The target is a VOC family protein from Alphaproteobacteria.

Target sequence: MRGLTPYFEVFDMNASLAFYRDQLGFEVLFASPEVQTAEGRFSHFVHLARDGAELMLNTAYDSNERPAQRSEPRWQGCRHTALYIACDDVVGMQAEITAKGLNAPTPATTGYGFLAFSISDPDGHGVVFQQPGSAALA

Starting binder: MSYYERYSKEEQRLLRALVDLVKAYESGKVSKEEAKKRFKELEEEAANSKSPKNNHYLAPMLKGFRNIFGKV

The predicted pose of the binder on its target:
């Protein structure tokens, strides 16, 4: 086994980049050449990284132009997936993300004893930031 | 981190060829039909690659480039 990278198909690439790149601080390793469409200028493929975490995004359609409507089955499926991101400072992360325009909830202790908060990406994928709580470290 | 540290030499070569193809298409040096033909040849080259250093990124990348030209 040589690597694992999450791969998400996204409806609106610019919204996904506003979330992952601009607010969560991922950097673009590579993006396909941008296209100009009625929906704006964007890439159909983007490879993102922050520290040791990586993510690949493709547009969730096979044409150059975005369809008018999301796929309802795809939207419902995204709500059953999540990324868990280990943090050294979940409180600081929540404050940073909030300052960048995300409405992130106050961190709370989970049933398994971690301090965590969660948000959703534009397609409904869960994103959970967590660190060990005092009970988990004891 | 630069993209060539994550991608094999074979992947980097294919990416450069794909980017150059898009530039030739956008500048009018090749027609849409010729661009689709050349893209399909690059897809076949990628599928036949036997480099042990090729990574799992290649298929999503090719899908992103394919969307630029439409179905081929």
């Amino acid at each position: 086994m040589r690597g694992l990278t999450p791969y998400f198909e996204v409806f609106d690439m610019n919204a996904s980049l506003a979330f992952y790149r601009d607010q969560l601080g991922f950097e673009v390793l590579f993006a396909s050449p941008e296209v100009q469409t009625a929906e704006g200028r964007f890439s159909h493929f983007v490879h993102l990284a922050r520290d040791g975490a990586e993510l690949m995004l493709n547009t969730a359609y096979d044409s150059n132009e975005r369809p008018a409507q999301r796929s309802e089955p795809r939207w419902q499926g995204c709500r059953h997936t999540a990324l868990y991101i280990a943090c050294d400072d979940v409180v600081g992360m929540q404050a940073e993300i909030t300052a960048k325009g995300l409405n992130a909830p106050t961190p709370a202790t989970t049933g398994y004893g971690f301090l965590a908060f969660s948000i959703s990406d534009p397609d409904g994928h869960g994103v959970v930031f967590q660190q060990p709580g005092s009970a988990a470290l004891a | 981190m630069s993209y060539y540290e994550r991608y094999s030499k074979e992947e980097q070569r294919l990416l450069r060829a794909l980017v150059d193809l898009v530039k030739a298409y956008e500048s009018g040096k090749v027609s849409k039909e010729e661009a689709k033909k050349r893209f399909k040849e690059l897809e076949e080259e990628a599928a036949n690659s036997k480099s042990p250093k090729n990574n799992h990124y290649l298929a999503p990348m090719l899908k992103g480039f394919r969307n630029i030209f439409g179905k081929v």

All structures and binding effects described here are computed predictions, not laboratory measurements.

## Variant 1

What happens when the binder takes tyrosine in place of His56, threonine in place of Met61, histidine in place of Ile68 and alanine in place of Lys71?

Prediction: It scores below the starting design, our reference. In helix 3, Tyr56 loses histidine's hydrogen bonds to target Thr5, while His68 trades target Val35 for Ser32 and His44. The lost bonds may outweigh that exchange.

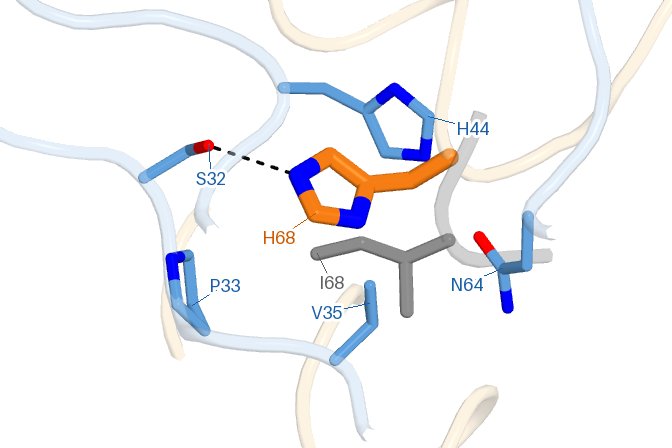
Histidine (new, orange) in place of Ile68 (old, gray), with target Ser32, Val35 and His44 (blue). Throughout, dashed lines are the polar contacts of just the one model drawn; the discussion ignores those that don't recur across predictions.

## Variant 2

How about serine in place of both Glu26 and His56, arginine in place of Lys53 and lysine in place of Phe65?

Prediction: This comes out far behind, with no reliable placement on the target. Phe65 lay against target Phe30, Ser32 and Pro33, a largely nonpolar patch that probably suits a charge poorly.

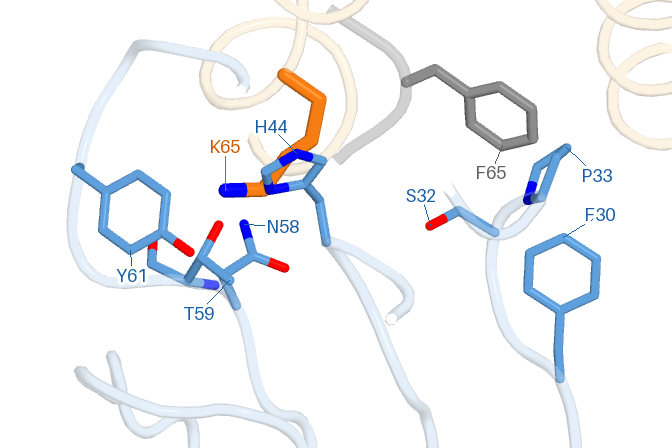
Lysine in place of Phe65, overlaid on the reference pose near target Phe30 and Pro33.

## Variant 3

What do leucine in place of Pro60 and aspartate in place of Asn67 do?

Prediction: The variant scores below the reference. The binder shifts, and Leu60 loses target Phe45. Asp67, lacking asparagine's hydrogen-bond donor, gives up target Thr59 and Tyr61 and bonds to Asn58 instead.

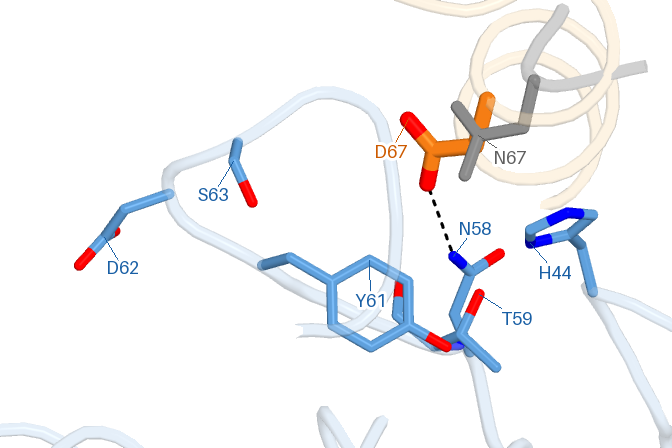
Aspartate in place of Asn67, near target Asn58, Thr59 and Tyr61.

## Variant 4

And isoleucine in place of both Glu26 and Met61?

Prediction: The pair comes out ahead and becomes the reference. Position 26, in helix 1, still only grazes target Glu34. Ile61 keeps target Phe45, where a stiffer hydrophobic side chain may fit better, and binder Asn67 gains a hydrogen bond to the backbone of target Ser63.

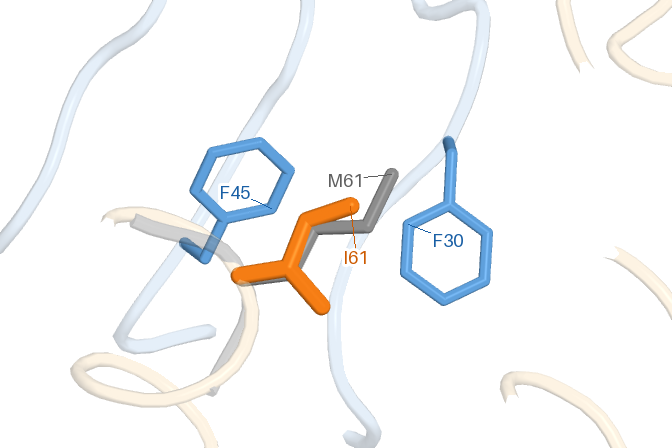
Isoleucine in place of Met61, beside target Phe30 and Phe45.

## Variant 5

What follows from lysine in place of Tyr57 and leucine in place of Phe65?

Prediction: It scores far below the reference, and its position is uncertain. Tyr57 covered target Thr5, His47 and Met56 and bonded to Glu54. Removing both aromatic rings from helix 3 probably sacrifices too much packing.

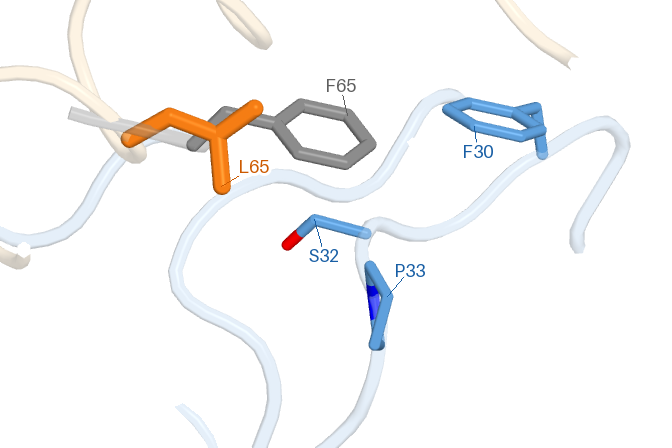
Leucine in place of Phe65, overlaid on the reference pose near target Phe30 and Pro33.

## Variant 6

What about asparagine in place of Tyr57 and glutamine in place of Gly64?

Prediction: The variant falls far behind, without a dependable pose. Asparagine lacks tyrosine's broad face. Gly64 sat close to target Ser32, His44, Phe45 and Asn58, where a side chain may not fit.

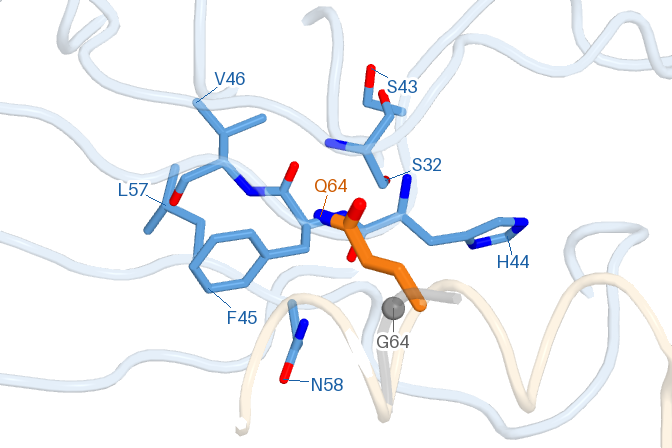
Glutamine in place of Gly64, overlaid on the reference pose near target His44 and Phe45.

## Variant 7

Suppose we have arginine in place of Tyr7, alanine in place of Lys63 and histidine in place of both Phe65 and Asn67?

Prediction: This scores far below the reference, with no convincing docking. Binder Lys63 and Asn67 had hydrogen-bonded to the target loop around Tyr61, and binder Tyr7 to target His47. Any of these swaps could be responsible.

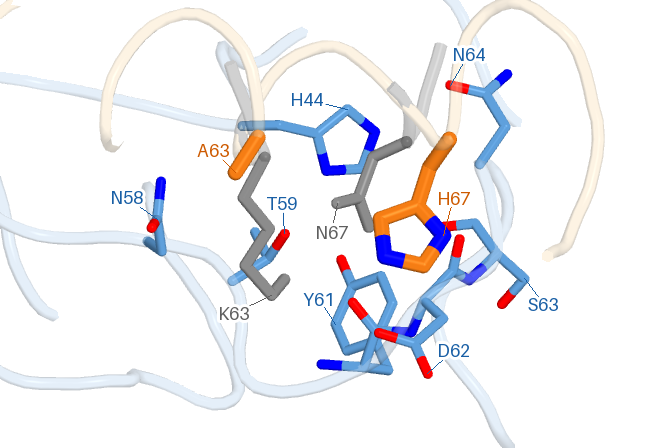
Histidine in place of Asn67 and alanine in place of Lys63, overlaid on the reference pose near target Thr59 and Tyr61.

## Variant 8

How do histidine in place of Tyr3 and phenylalanine in place of Leu15 fare?

Prediction: They come out far behind, leaving the pose unresolved. Both original residues rested on target Phe30, and Tyr3 also on Leu29. Histidine may cover this hydrophobic strand poorly, or phenylalanine may crowd it.

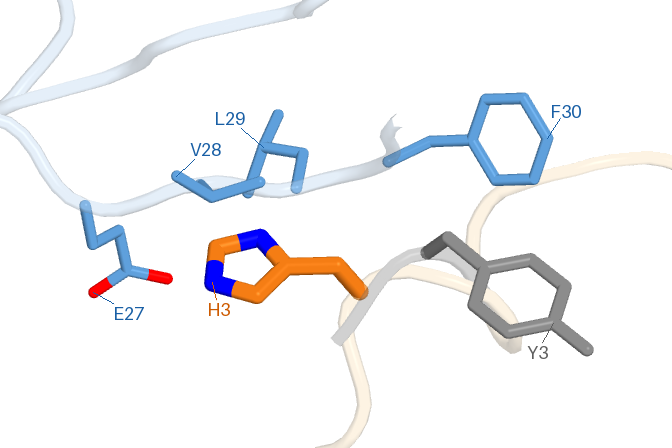
Histidine in place of Tyr3, overlaid on the reference pose near target Leu29 and Phe30.

## Variant 9

What of isoleucine in place of Tyr3, tyrosine in place of both Ile61 and Phe65, and histidine in place of Asn67?

Prediction: The variant scores far below the reference and has no trustworthy placement. The tyrosines add bulk and hydroxyls where the binder met target Phe45 and Phe30, possibly upsetting a close nonpolar fit.

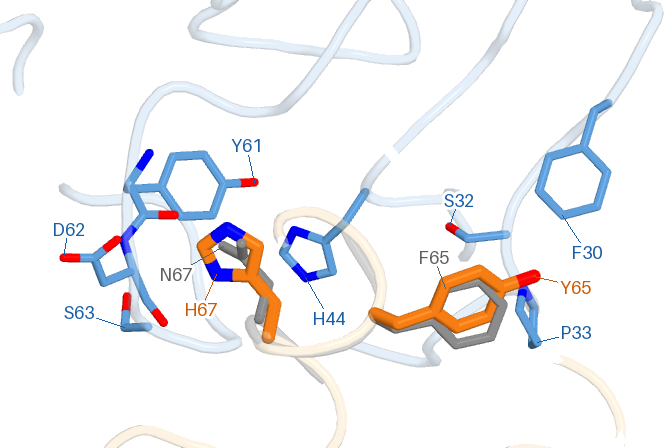
Histidine in place of Asn67 and tyrosine in place of Phe65, with target Phe30 and His44.

## Variant 10

What comes of glutamate in place of Pro60 and arginine in place of Lys63?

Prediction: This lands far behind, although Arg63 forms a salt bridge with target Glu9. Glu60 loses target Phe45 and Asn58 and brings a charge against target Tyr7 and Met56, which is probably costly.

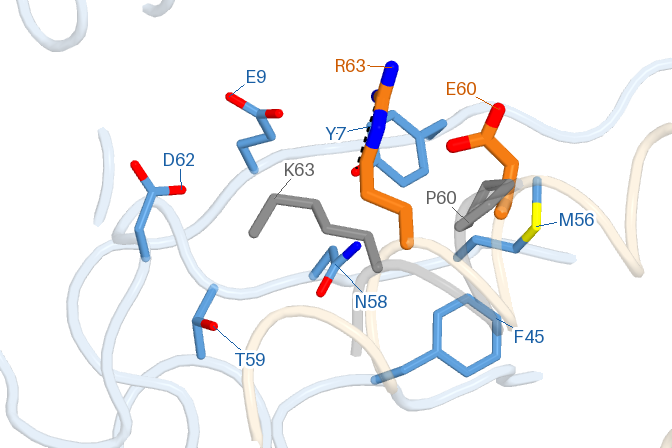
Glutamate in place of Pro60 and arginine in place of Lys63, near target Tyr7, Glu9 and Met56.

## Variant 11

And methionine in place of Tyr57, leucine in place of Pro60, glutamate in place of Asn67 and serine in place of Gly70?

Prediction: It scores far below the reference. Met57 retains only target Met56, Leu60 again misses target Phe45, and Glu67 keeps none of asparagine's hydrogen bonds. Helix 3 appears to loosen along its length.

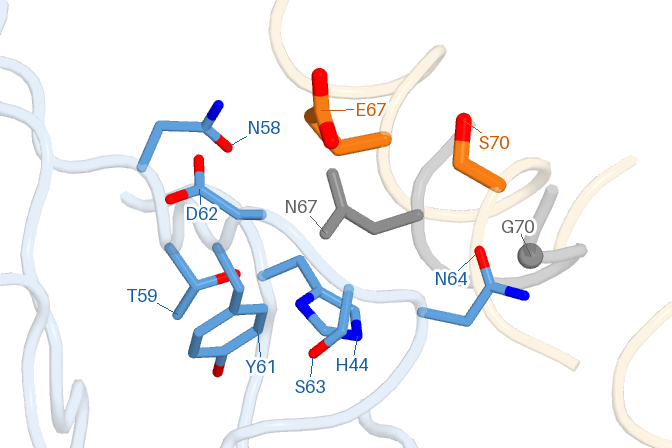
Glutamate in place of Asn67 and serine in place of Gly70, near target Thr59 and Asn64.

## Variant 12

What happens with arginine in place of His56 and tyrosine in place of Gly64?

Prediction: The variant comes out far behind, with no credible pose. His56 had bonded to target Thr5, and a ring at position 64 may hold helix 3 off the surface.

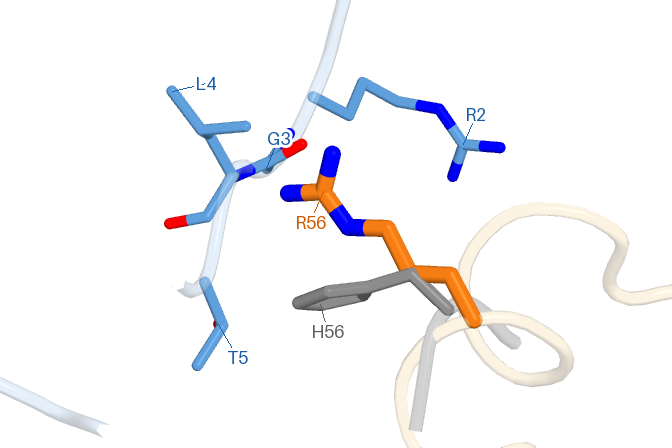
Arginine in place of His56, overlaid on the reference pose near target Gly3 and Thr5.

## Variant 13

How about leucine in place of Tyr7, tyrosine in place of Leu15, proline in place of Lys63 and arginine in place of Lys71?

Prediction: Together they score far below the reference. Leu7 loses target Phe30 and His47, though Tyr15 keeps Phe30. Pro63 may distort helix 3, consistent with binder Pro60 losing target Phe45 and Asn58.

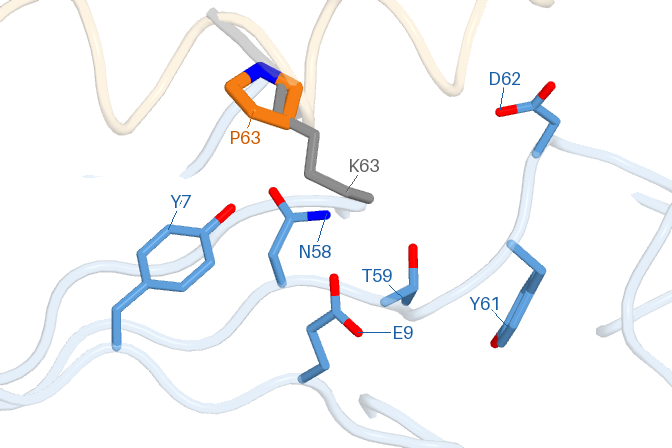
Proline in place of Lys63, near target Tyr7 and Asn58.

## Variant 14

What do isoleucine in place of Val19 and glutamate in place of Pro52 change?

Prediction: The variant comes out about level, so the reference stays. Position 19 moves from target Pro33 to Phe30, exchanging one nonpolar partner for another. Loop position 52 had only brushed target Arg2.

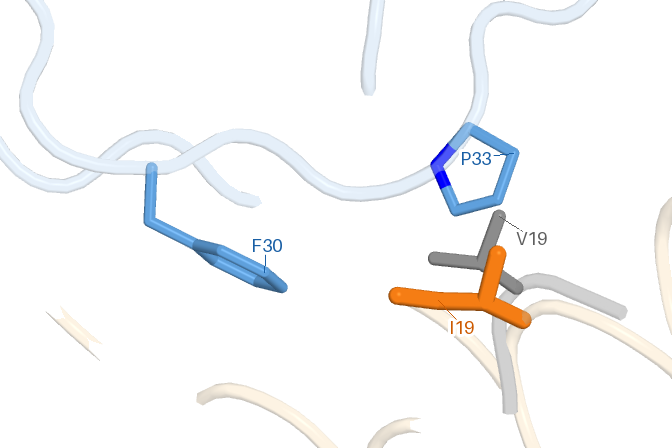
Isoleucine in place of Val19, beside target Phe30 and Pro33.

## Variant 15

What about alanine in place of Val22 and aspartate in place of Ile26?

Prediction: It scores above the reference and replaces it. Ala22 still meets target Pro33, so a small side chain seems sufficient. Asp26 has no persistent partner here, and the contacts do not explain the gain.

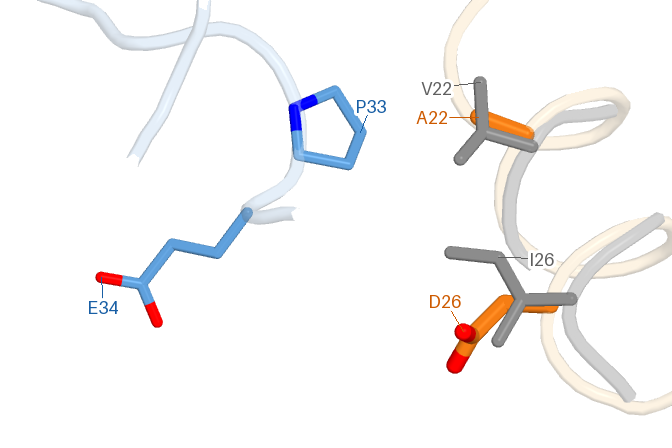
Alanine in place of Val22 and aspartate in place of Ile26, near target Pro33 and Glu34.

## Variant 16

Suppose we have phenylalanine in place of both Tyr7 and Pro52, glutamate in place of Lys53 and tyrosine in place of Lys63?

Prediction: This comes out ahead and becomes the reference. Loop positions 7, 52 and 53 make no lasting target contact before or after, and Tyr63 gives up lysine's hydrogen bonds to target Thr59 and Tyr61. These contacts leave the improvement unexplained.

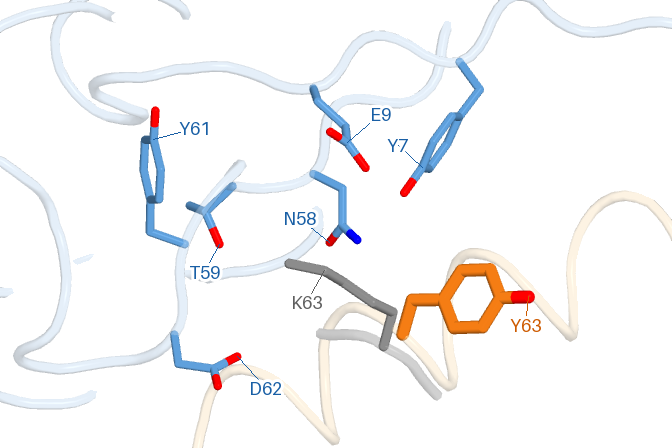
Tyrosine in place of Lys63, near target Tyr7, Asn58 and Tyr61.

## Variant 17

How do methionine in place of His56 and arginine in place of Tyr57 fare?

Prediction: They score below the reference. Neither newcomer holds the target steadily, so the hydrogen bond to its Thr5 and the packing on its His47 and Met56 disappear, a likely cause.

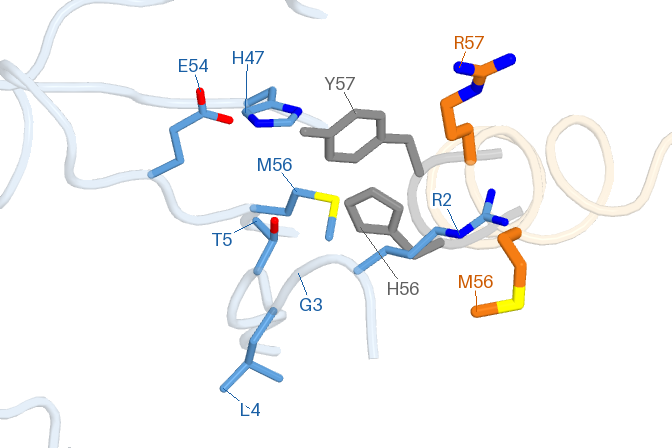
Arginine in place of Tyr57 and methionine in place of His56, near target Thr5, His47 and Met56.

## Variant 18

And glycine in place of Lys23 with glutamine in place of Tyr63?

Prediction: The variant comes out behind. Gln63, like tyrosine, only skims the target. Gly23 loses target Pro33 and may weaken helix 1: binder Val19 also leaves Pro33, and binder Asp26 loses the reference's contacts with target Val35 and Gln36.

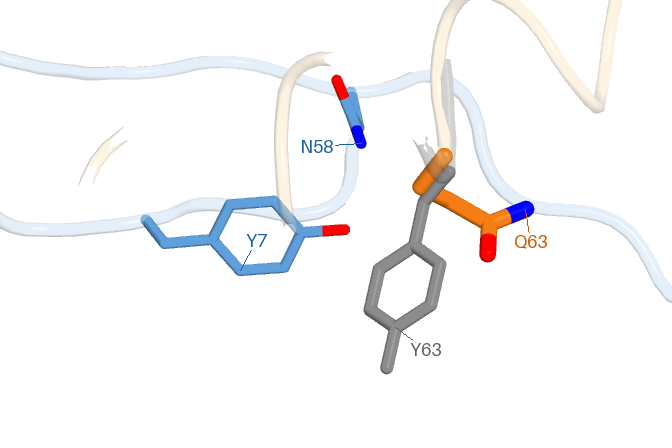
Glutamine in place of Tyr63, near target Tyr7 and Asn58.

## Variant 19

What follows from aspartate in place of Glu5, proline in place of Lys9, alanine in place of Glu41 and arginine in place of Tyr57?

Prediction: It scores below the reference. Only position 57 touches the target, and arginine keeps His47 and Met56 there but loses Thr5. Binder Val19 and Asp26 also lose contacts, perhaps because Pro9 disturbs helix 1.

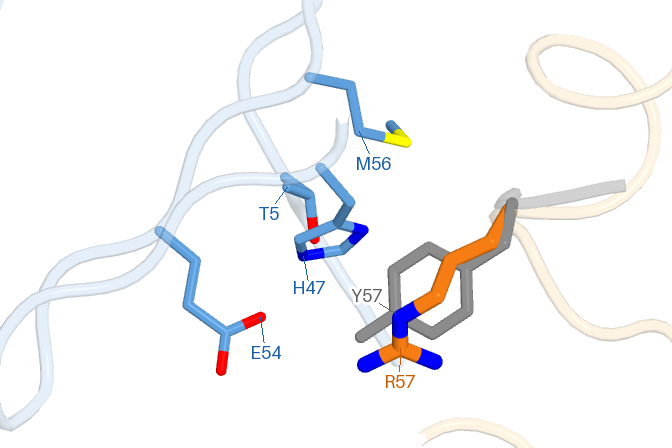
Arginine in place of Tyr57, near target Thr5, His47 and Met56.

## What this target wants

Variant 16, which carries forward the swaps of variants 4 and 15 (with Asp26 superseding Ile26), is the overall best. It scores far above the start, with a confidently predicted interface.

Final binder: MSYYERFSKEEQRLLRALVDLAKAYDSGKVSKEEAKKRFKELEEEAANSKSFENNHYLAPILYGFRNIFGKV

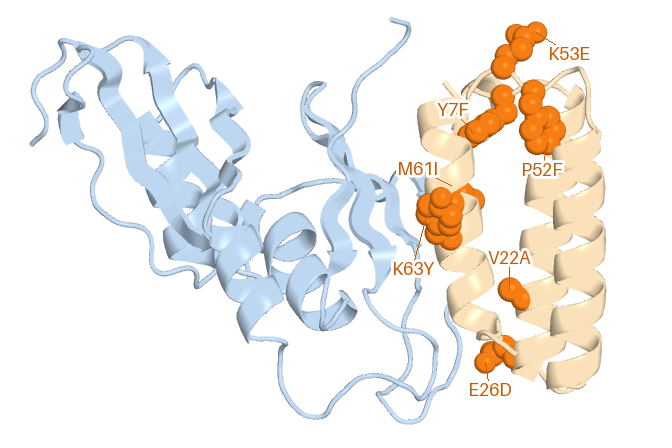
The final complex, with the target pale blue, the binder pale orange and side chains differing from the start as orange spheres.

Because swaps came in groups, individual preferences are inferences. In helix 3, the predictions favor nonpolar or aromatic packing: Tyr57 on target His47 and Met56, Pro60 on target Tyr7 and Met56, Ile61 on target Phe45, Phe65 on target Phe30 and Pro33, and Ile68 on target Val35. They also favor hydrogen-bonding side chains on either side, with His56 reaching target Thr5 and Asn67 reaching target Thr59.

Elsewhere in the final model, binder Tyr3 covers target Leu29 and Phe30, while Val19, Ala22 and Lys23 of helix 1 meet target Pro33. Binder Arg6 and Asp26 form salt bridges with target Glu54 and Arg41, respectively.

The predictions argue against bulk at binder Gly64, charges at positions 57, 60 and 65, replacing His56 or Asn67, and introducing proline or glycine into the helices.